Scientist: The target is a bacterial DUF559 domain-containing protein: MKLYKFIPYDKELVYRARELRKSETEAERLFWSKILKNKKLIDLKFTRQKPIGNFIVDFYCAKLKLAIEIDGEIHKFQKTRDDERDNLLKQKFGLRILRYKNEDVLNNTKFILDDFIERINKYNPS

The starting minibinder is: MMTLKELRKVRREAVETLQGMKAAGFSPEEVRKSYYGAIEELKFQGEDSPPALLAEVVAELKAQGEEVLQ

Modelled complex:
Amino acid sequence: MKLYKFIPYDKELVYRARELRKSETEAERLFWSKILKNKKLIDLKFTRQKPIGNFIVDFYCAKLKLAIEIDGEIHKFQKTRDDERDNLLKQKFGLRILRYKNEDVLNNTKFILDDFIERINKYNPS
Amino acid sequence: MMTLKELRKVRREAVETLQGMKAAGFSPEEVRKSYYGAIEELKFQGEDSPPALLAEVVAELKAQGEEVLQ
């Protein structure tokens, strides 16, 4: 099989996701409460700390096949690893990937909301 | 907090995944492991929902998942 249409569940990864949800960052909490729960997105359902393959993504929307990551400060070495992870998620599971920086979510929340809505409107044409 | 409709959507997606794994030739052991994982994921996604609603949908997943495993 070249592409999984189905993402198998993993009990141990769920246990790990529970730990991550308990220790979620302020940026992740803000993104969830102010951006993903915004009225403009009422027809979309998002999941926090979603296990996918061997990864746990910060947020996930099944309808859009979209994974969202809220990253701390980006370093050169982490960028290369992120690209490899993104390619695996895209190729194996058909996911779209959006990444936002902690600082932008915390300090520029309205602009992040507007950017997010603009991007997902391209994924979910009416 | 997830509504009953949202919890049932998670359950439906789980059952569809198990069915798809079986049809795609995953071993019975692999499908069963995914079934146990699906139960845990439903409980995780619905942990803030009213316990009675979550329990109802978990029971639905167990019944439907066991049918797939047959």

Colleague: Every structure here, and every gain, loss or tie, is computed rather than measured.

Scientist: How does the binder fare with K5→D and E41→F: better, worse or equivalent?

Colleague: Far better, by prediction, so this variant becomes the parent. On binder helix 2, E41 lies against target Y9 and forms a salt bridge with K50. F41 gives up the bridge but touches both residues and adds target V14, T47 and P51, suggesting that the ring fills a largely nonpolar patch. On helix 1, K5 has no steady contact, D5 grazes target K45, and T17 loses target F6. F41 looks like the main contributor, but the mutations aren't separated.

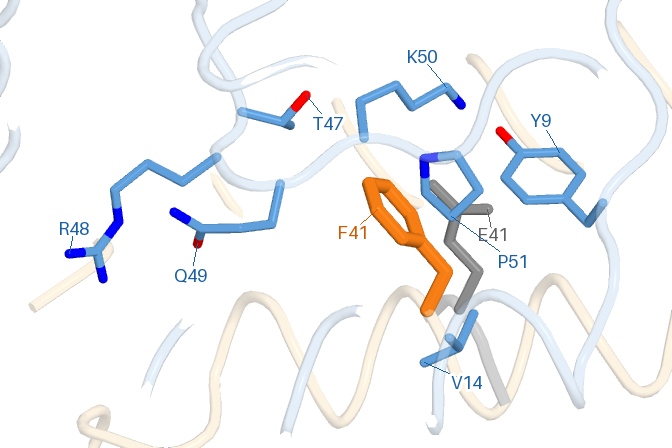
Binder E41→F among target Y9, V14, T47, K50 and P51, with the old side chain gray, the new one orange and target residues blue. Only one of the repeated predictions is pictured each time, with dashes for its possible hydrogen bonds; some don't hold up in repeat predictions, and the text doesn't count them.

Scientist: Is T17→M with F44→Q an improvement or a regression?

Colleague: A large predicted regression, with no reliable placement on the target. In the parent, T17 rests on target Y9, while F44 lies against target V14, A17, R18, R21 and Q49 and makes a backbone hydrogen bond to R21. Polar glutamine probably can't replace that broad ring surface, though the longer methionine may also contribute.

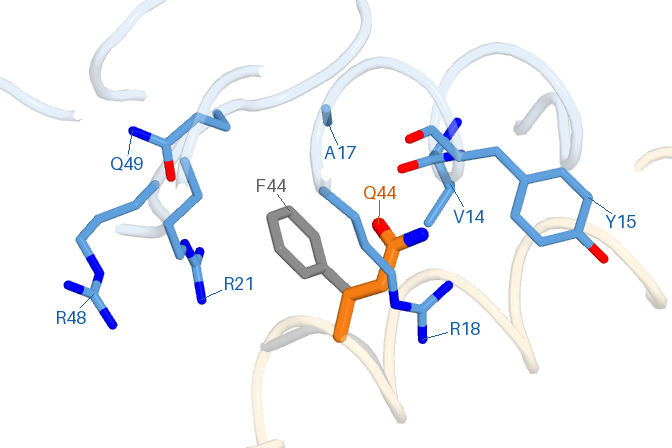
Binder F44→Q, overlaid on the parent's pose, near target V14, A17, R18, R21 and Q49.

Scientist: Do E16→I and T17→L weaken or strengthen binding?

Colleague: They weaken predicted binding sharply, leaving no dependable model of the complex. Binder E16 only brushes target F6, and T17 sits against target Y9. Leucine may fit poorly where the smaller threonine sits, or isoleucine may be unsuited to the interface rim. Neither is kept.

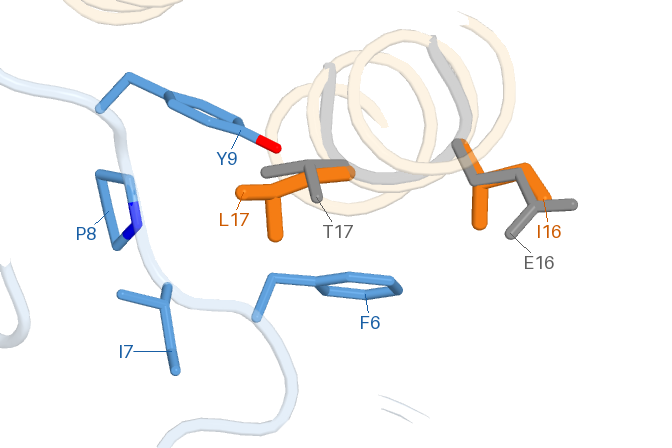
Binder E16→I and T17→L, overlaid on the parent's pose, beside target F6, I7, P8 and Y9.

Scientist: Would you class A14→F as affinity-enhancing, affinity-reducing or neutral?

Colleague: Strongly affinity-reducing, as modelled. The methyl group of binder A14 sits directly against target Y9, and with phenylalanine there the binder's position becomes uncertain. I infer that helix 1 approaches the tyrosine too closely to admit another ring.

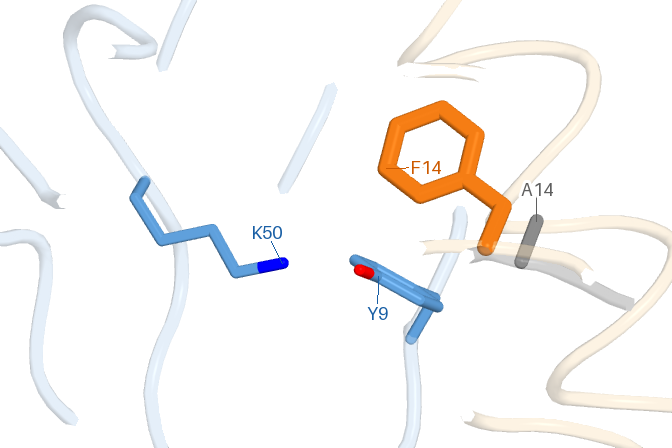
Binder A14→F beside target Y9 and K50.

Scientist: Relative to the parent, would F44→Y be expected to raise or lower binding?

Colleague: Lower it, most likely by a lot. Binder F44 nestles between the target helix carrying V14, A17, R18 and R21 and the loop carrying Q49. Tyrosine adds only a hydroxyl, which may be awkward to accommodate there, but no trustworthy bound structure emerges to show why.

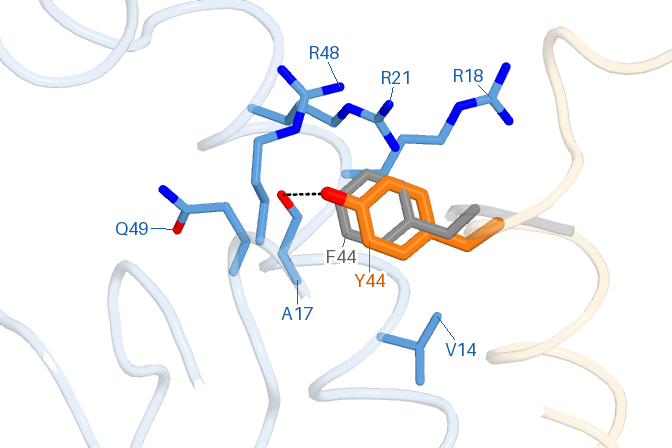
Binder F44→Y among target V14, A17, R18, R21 and Q49.

Scientist: Which label fits F26→W with Y36→D: better, worse or tie?

Colleague: Better, in the prediction, and both join the parent. In a binder loop, F26 just reaches target P8, whereas W26 settles against it. The broader ring plausibly covers the proline more fully. Neither Y36 nor D36 keeps a steady hold on the target, though an indirect contribution remains possible.

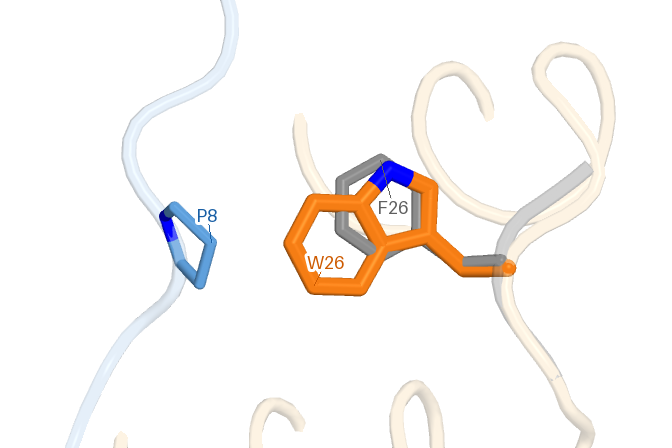
Binder F26→W next to target P8.

Scientist: Does K9→D make a better, worse or equivalent binder?

Colleague: A far better one, computationally, and it is carried forward. Binder K9 and D9 both lie against target K45, so the likely explanation is charge: a positive side chain beside a lysine becomes a negative one, although no salt bridge appears between them. Binder M1 also gains a backbone hydrogen bond to target K37.

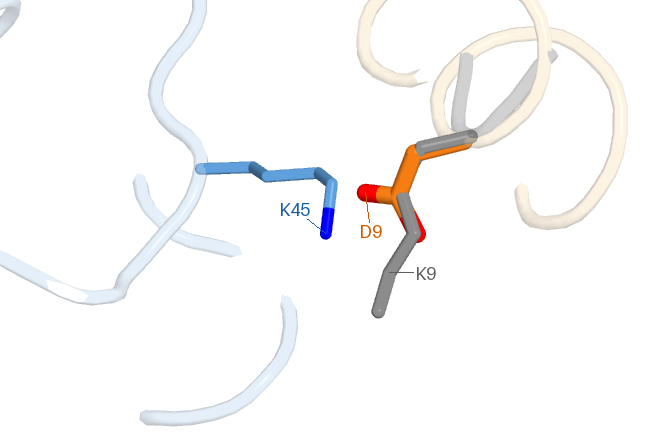
Binder K9→D next to target K45.

Scientist: Is K33→A with G37→Y an improvement or a regression over that parent?

Colleague: A severe predicted regression, without a credible docked arrangement. Binder K33 only skims target Y9, and G37 lies just within reach of target Y9, D10, K11 and V14. Having no side chain, glycine probably lets helix 2 come close where tyrosine would collide. An effect of K33→A can't be excluded.

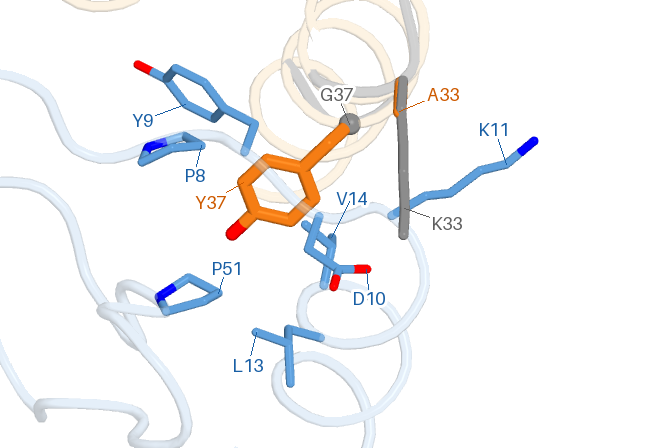
Binder K33→A and G37→Y, overlaid on the parent's pose, near target Y9, D10, K11 and V14.

Scientist: Does pairing T17→F with F41→D weaken or strengthen binding?

Colleague: It greatly weakens computed binding, and the complex is no longer well defined. Binder T17 and F41 both touch target Y9, with F41 also covering target V14, T47, K50 and P51. Aspartate would put a short, charged group into that patch, while a ring at position 17 may crowd the tyrosine. Either could be responsible.

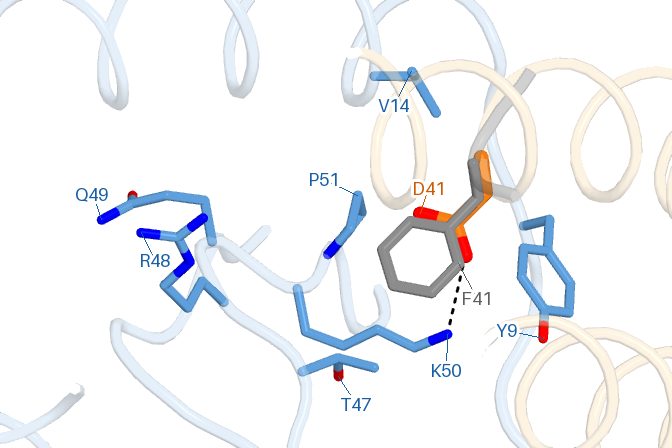
Binder F41→D among target Y9, V14, T47, K50 and P51.

Scientist: Is M2→E with A38→S affinity-enhancing, affinity-reducing or neutral?

Colleague: It is predicted to reduce affinity heavily. Binder M2 rests on target W32, whereas E2 forms a salt bridge with target R48 instead. S38 touches target Y9 just as A38 does. Elsewhere, binder E6, E13 and F41 lose their packing against target K45, A62 and T47, respectively. The new bridge apparently doesn't repay the lost packing, and serine's hydroxyl may carry its own cost.

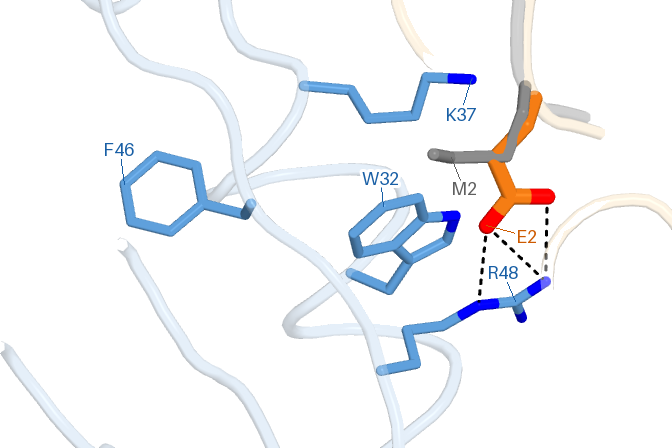
Binder M2→E near target W32, K37, F46 and R48.

Scientist: Should F41→A with F44→W raise or lower binding?

Colleague: The expectation is a steep drop. Binder A41 retains target Y9 and P51 but loses V14, T47 and K50. W44 reaches target P51 and I56 and hydrogen-bonds to the Q49 backbone, while losing A17. The binder's N-terminal contacts shift too: M1 loses target K37, M2 moves from target W32 to R48, and E6 trades target K45 for W32 and R48. The larger ring seemingly can't compensate for the space alanine leaves, and may itself be disruptive.

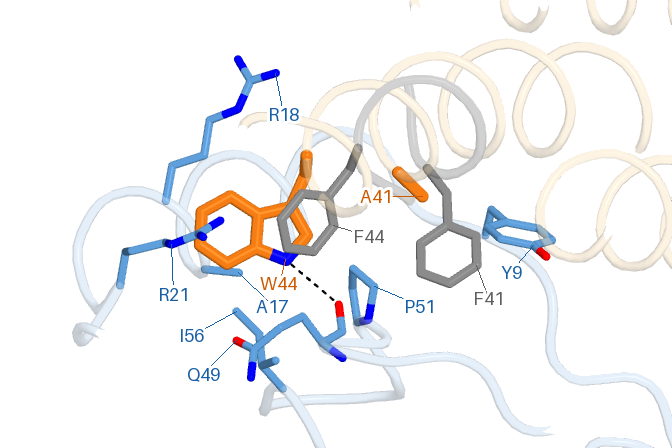
Binder F41→A and F44→W with target Y9, R18, R21, Q49, P51 and I56.

Scientist: Better, worse or tie for E6→R with E13→S?

Colleague: Much worse, as computed, and the binder can't be placed with confidence. Its E6 forms a salt bridge with target K37 and leans on K45, while its E13 touches target A62. Arginine would probably be repelled by those lysines, and serine may be too short to reach the alanine.

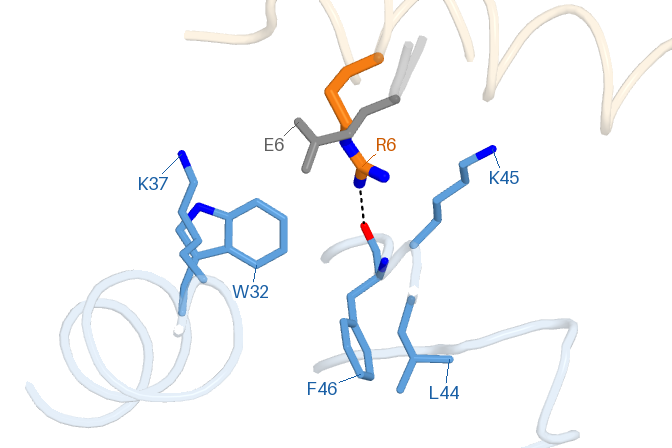
Binder E6→R near target W32, K37 and K45.

Scientist: How would you rate M1→D: better, worse or equivalent?

Colleague: Equivalent in predicted binding, so the parent keeps methionine. Binder M1 and D1 each make a backbone hydrogen bond to target K37. A contact made through the main chain presumably depends little on the side chain.

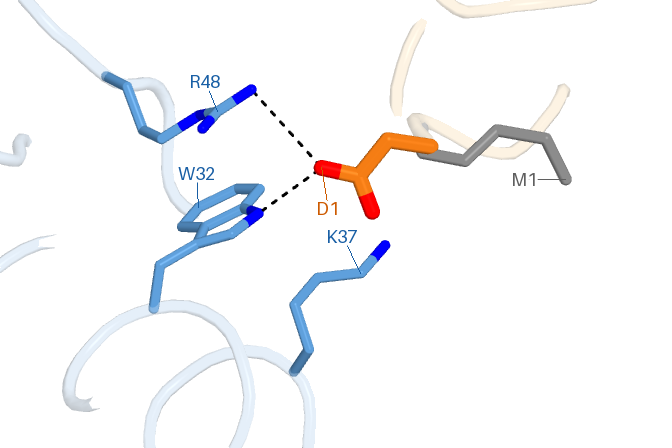
Binder M1→D near target W32, K37 and R48.

Scientist: Do D5→Q and S34→I amount to an improvement or a regression?

Colleague: A major regression in the modelling, with no settled binding position. Binder D5 hardly meets target K45, but S34 hydrogen-bonds to the backbone of target Y9. Isoleucine removes the hydroxyl and adds branched bulk, which makes it the likelier cause, though it isn't tried alone.

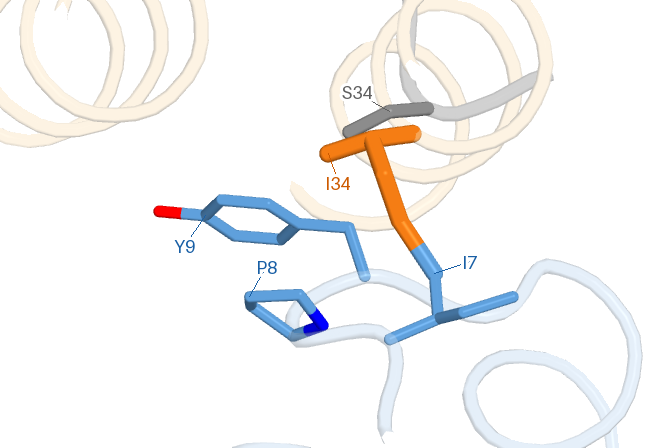
Binder S34→I beside target I7, P8 and Y9.

Scientist: Does E6→Q with K33→H weaken or strengthen binding?

Colleague: It weakens predicted binding. Binder Q6 stays against target K45 but lacks E6's salt bridge to K37. H33 brushes target Y9, as K33 does, and also D10. Binder M2 loses target W32, while D9 gains a salt bridge to target K45 and F44 a backbone hydrogen bond to target R21. The losses seem to outweigh those gains, consistent with a preference for negative charge at position 6.

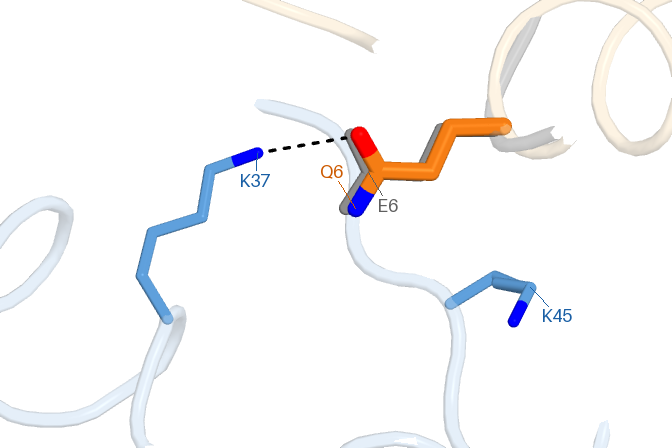
Binder E6→Q beside target K37 and K45.

Scientist: Is F41→L affinity-enhancing, affinity-reducing or neutral?

Colleague: Strongly affinity-reducing, by prediction, with no convincing bound arrangement. Binder F41 spans target Y9, V14, T47, K50 and P51. Leucine is also hydrophobic, so this lone mutation suggests that the ring's size and flat shape matter.

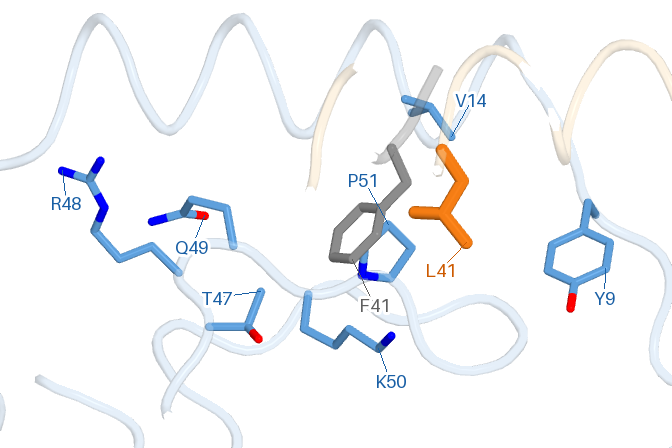
Binder F41→L among target Y9, V14, T47, K50 and P51.

Scientist: On the current parent, would F44→Y raise or lower binding?

Colleague: It is again expected to lower it greatly. Binder Y44 keeps F44's packing partners and hydrogen-bonds to the backbone of target A17. Binder D48 gains a salt bridge with target R21, while E40 loses one with target R18. These contacts don't readily explain the drop.

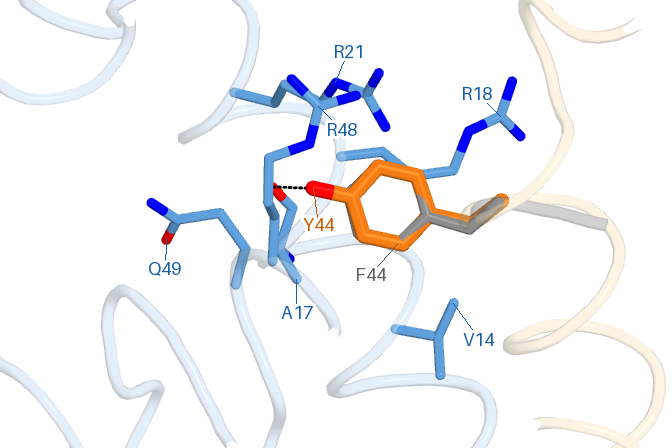
Binder F44→Y with target V14, A17, R18, R21 and Q49.

Scientist: Which design ranks best overall?

Colleague: The one carrying K5→D, K9→D, F26→W, Y36→D and E41→F, predicted to bind far better than the start: MMTLDELRDVRREAVETLQGMKAAGWSPEEVRKSYDGAIEFLKFQGEDSPPALLAEVVAELKAQGEEVLQ

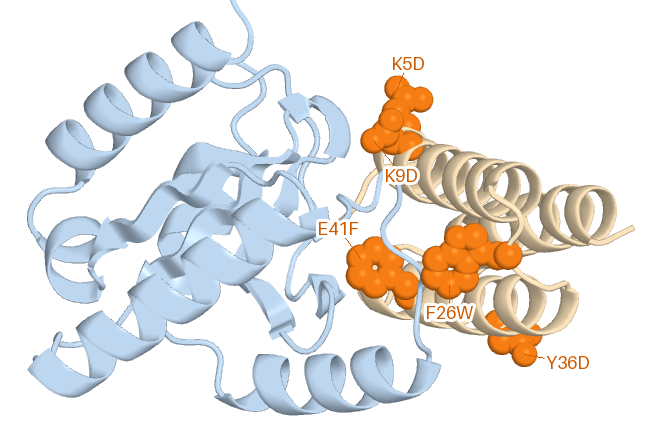
The whole final complex, with the target pale blue, the binder pale orange and side chains that differ from the start as orange spheres.

Scientist: What does this target want from a binder?

Colleague: The predictions favor phenylalanine at binder positions 41 and 44, against the target patches around Y9 and R18, where even leucine at 41 or tyrosine at 44 fares badly. They also favor aspartate at 9, facing target K45, and a small residue at 14. Paired mutations suggest, less firmly, glutamate at 6 for target K37, tryptophan at 26 for target P8, methionine at 2 for target W32, and keeping the binder's compact T17, S34, G37 and A38. They argue against crowding target Y9 or pointing positive charge at target K37 and K45.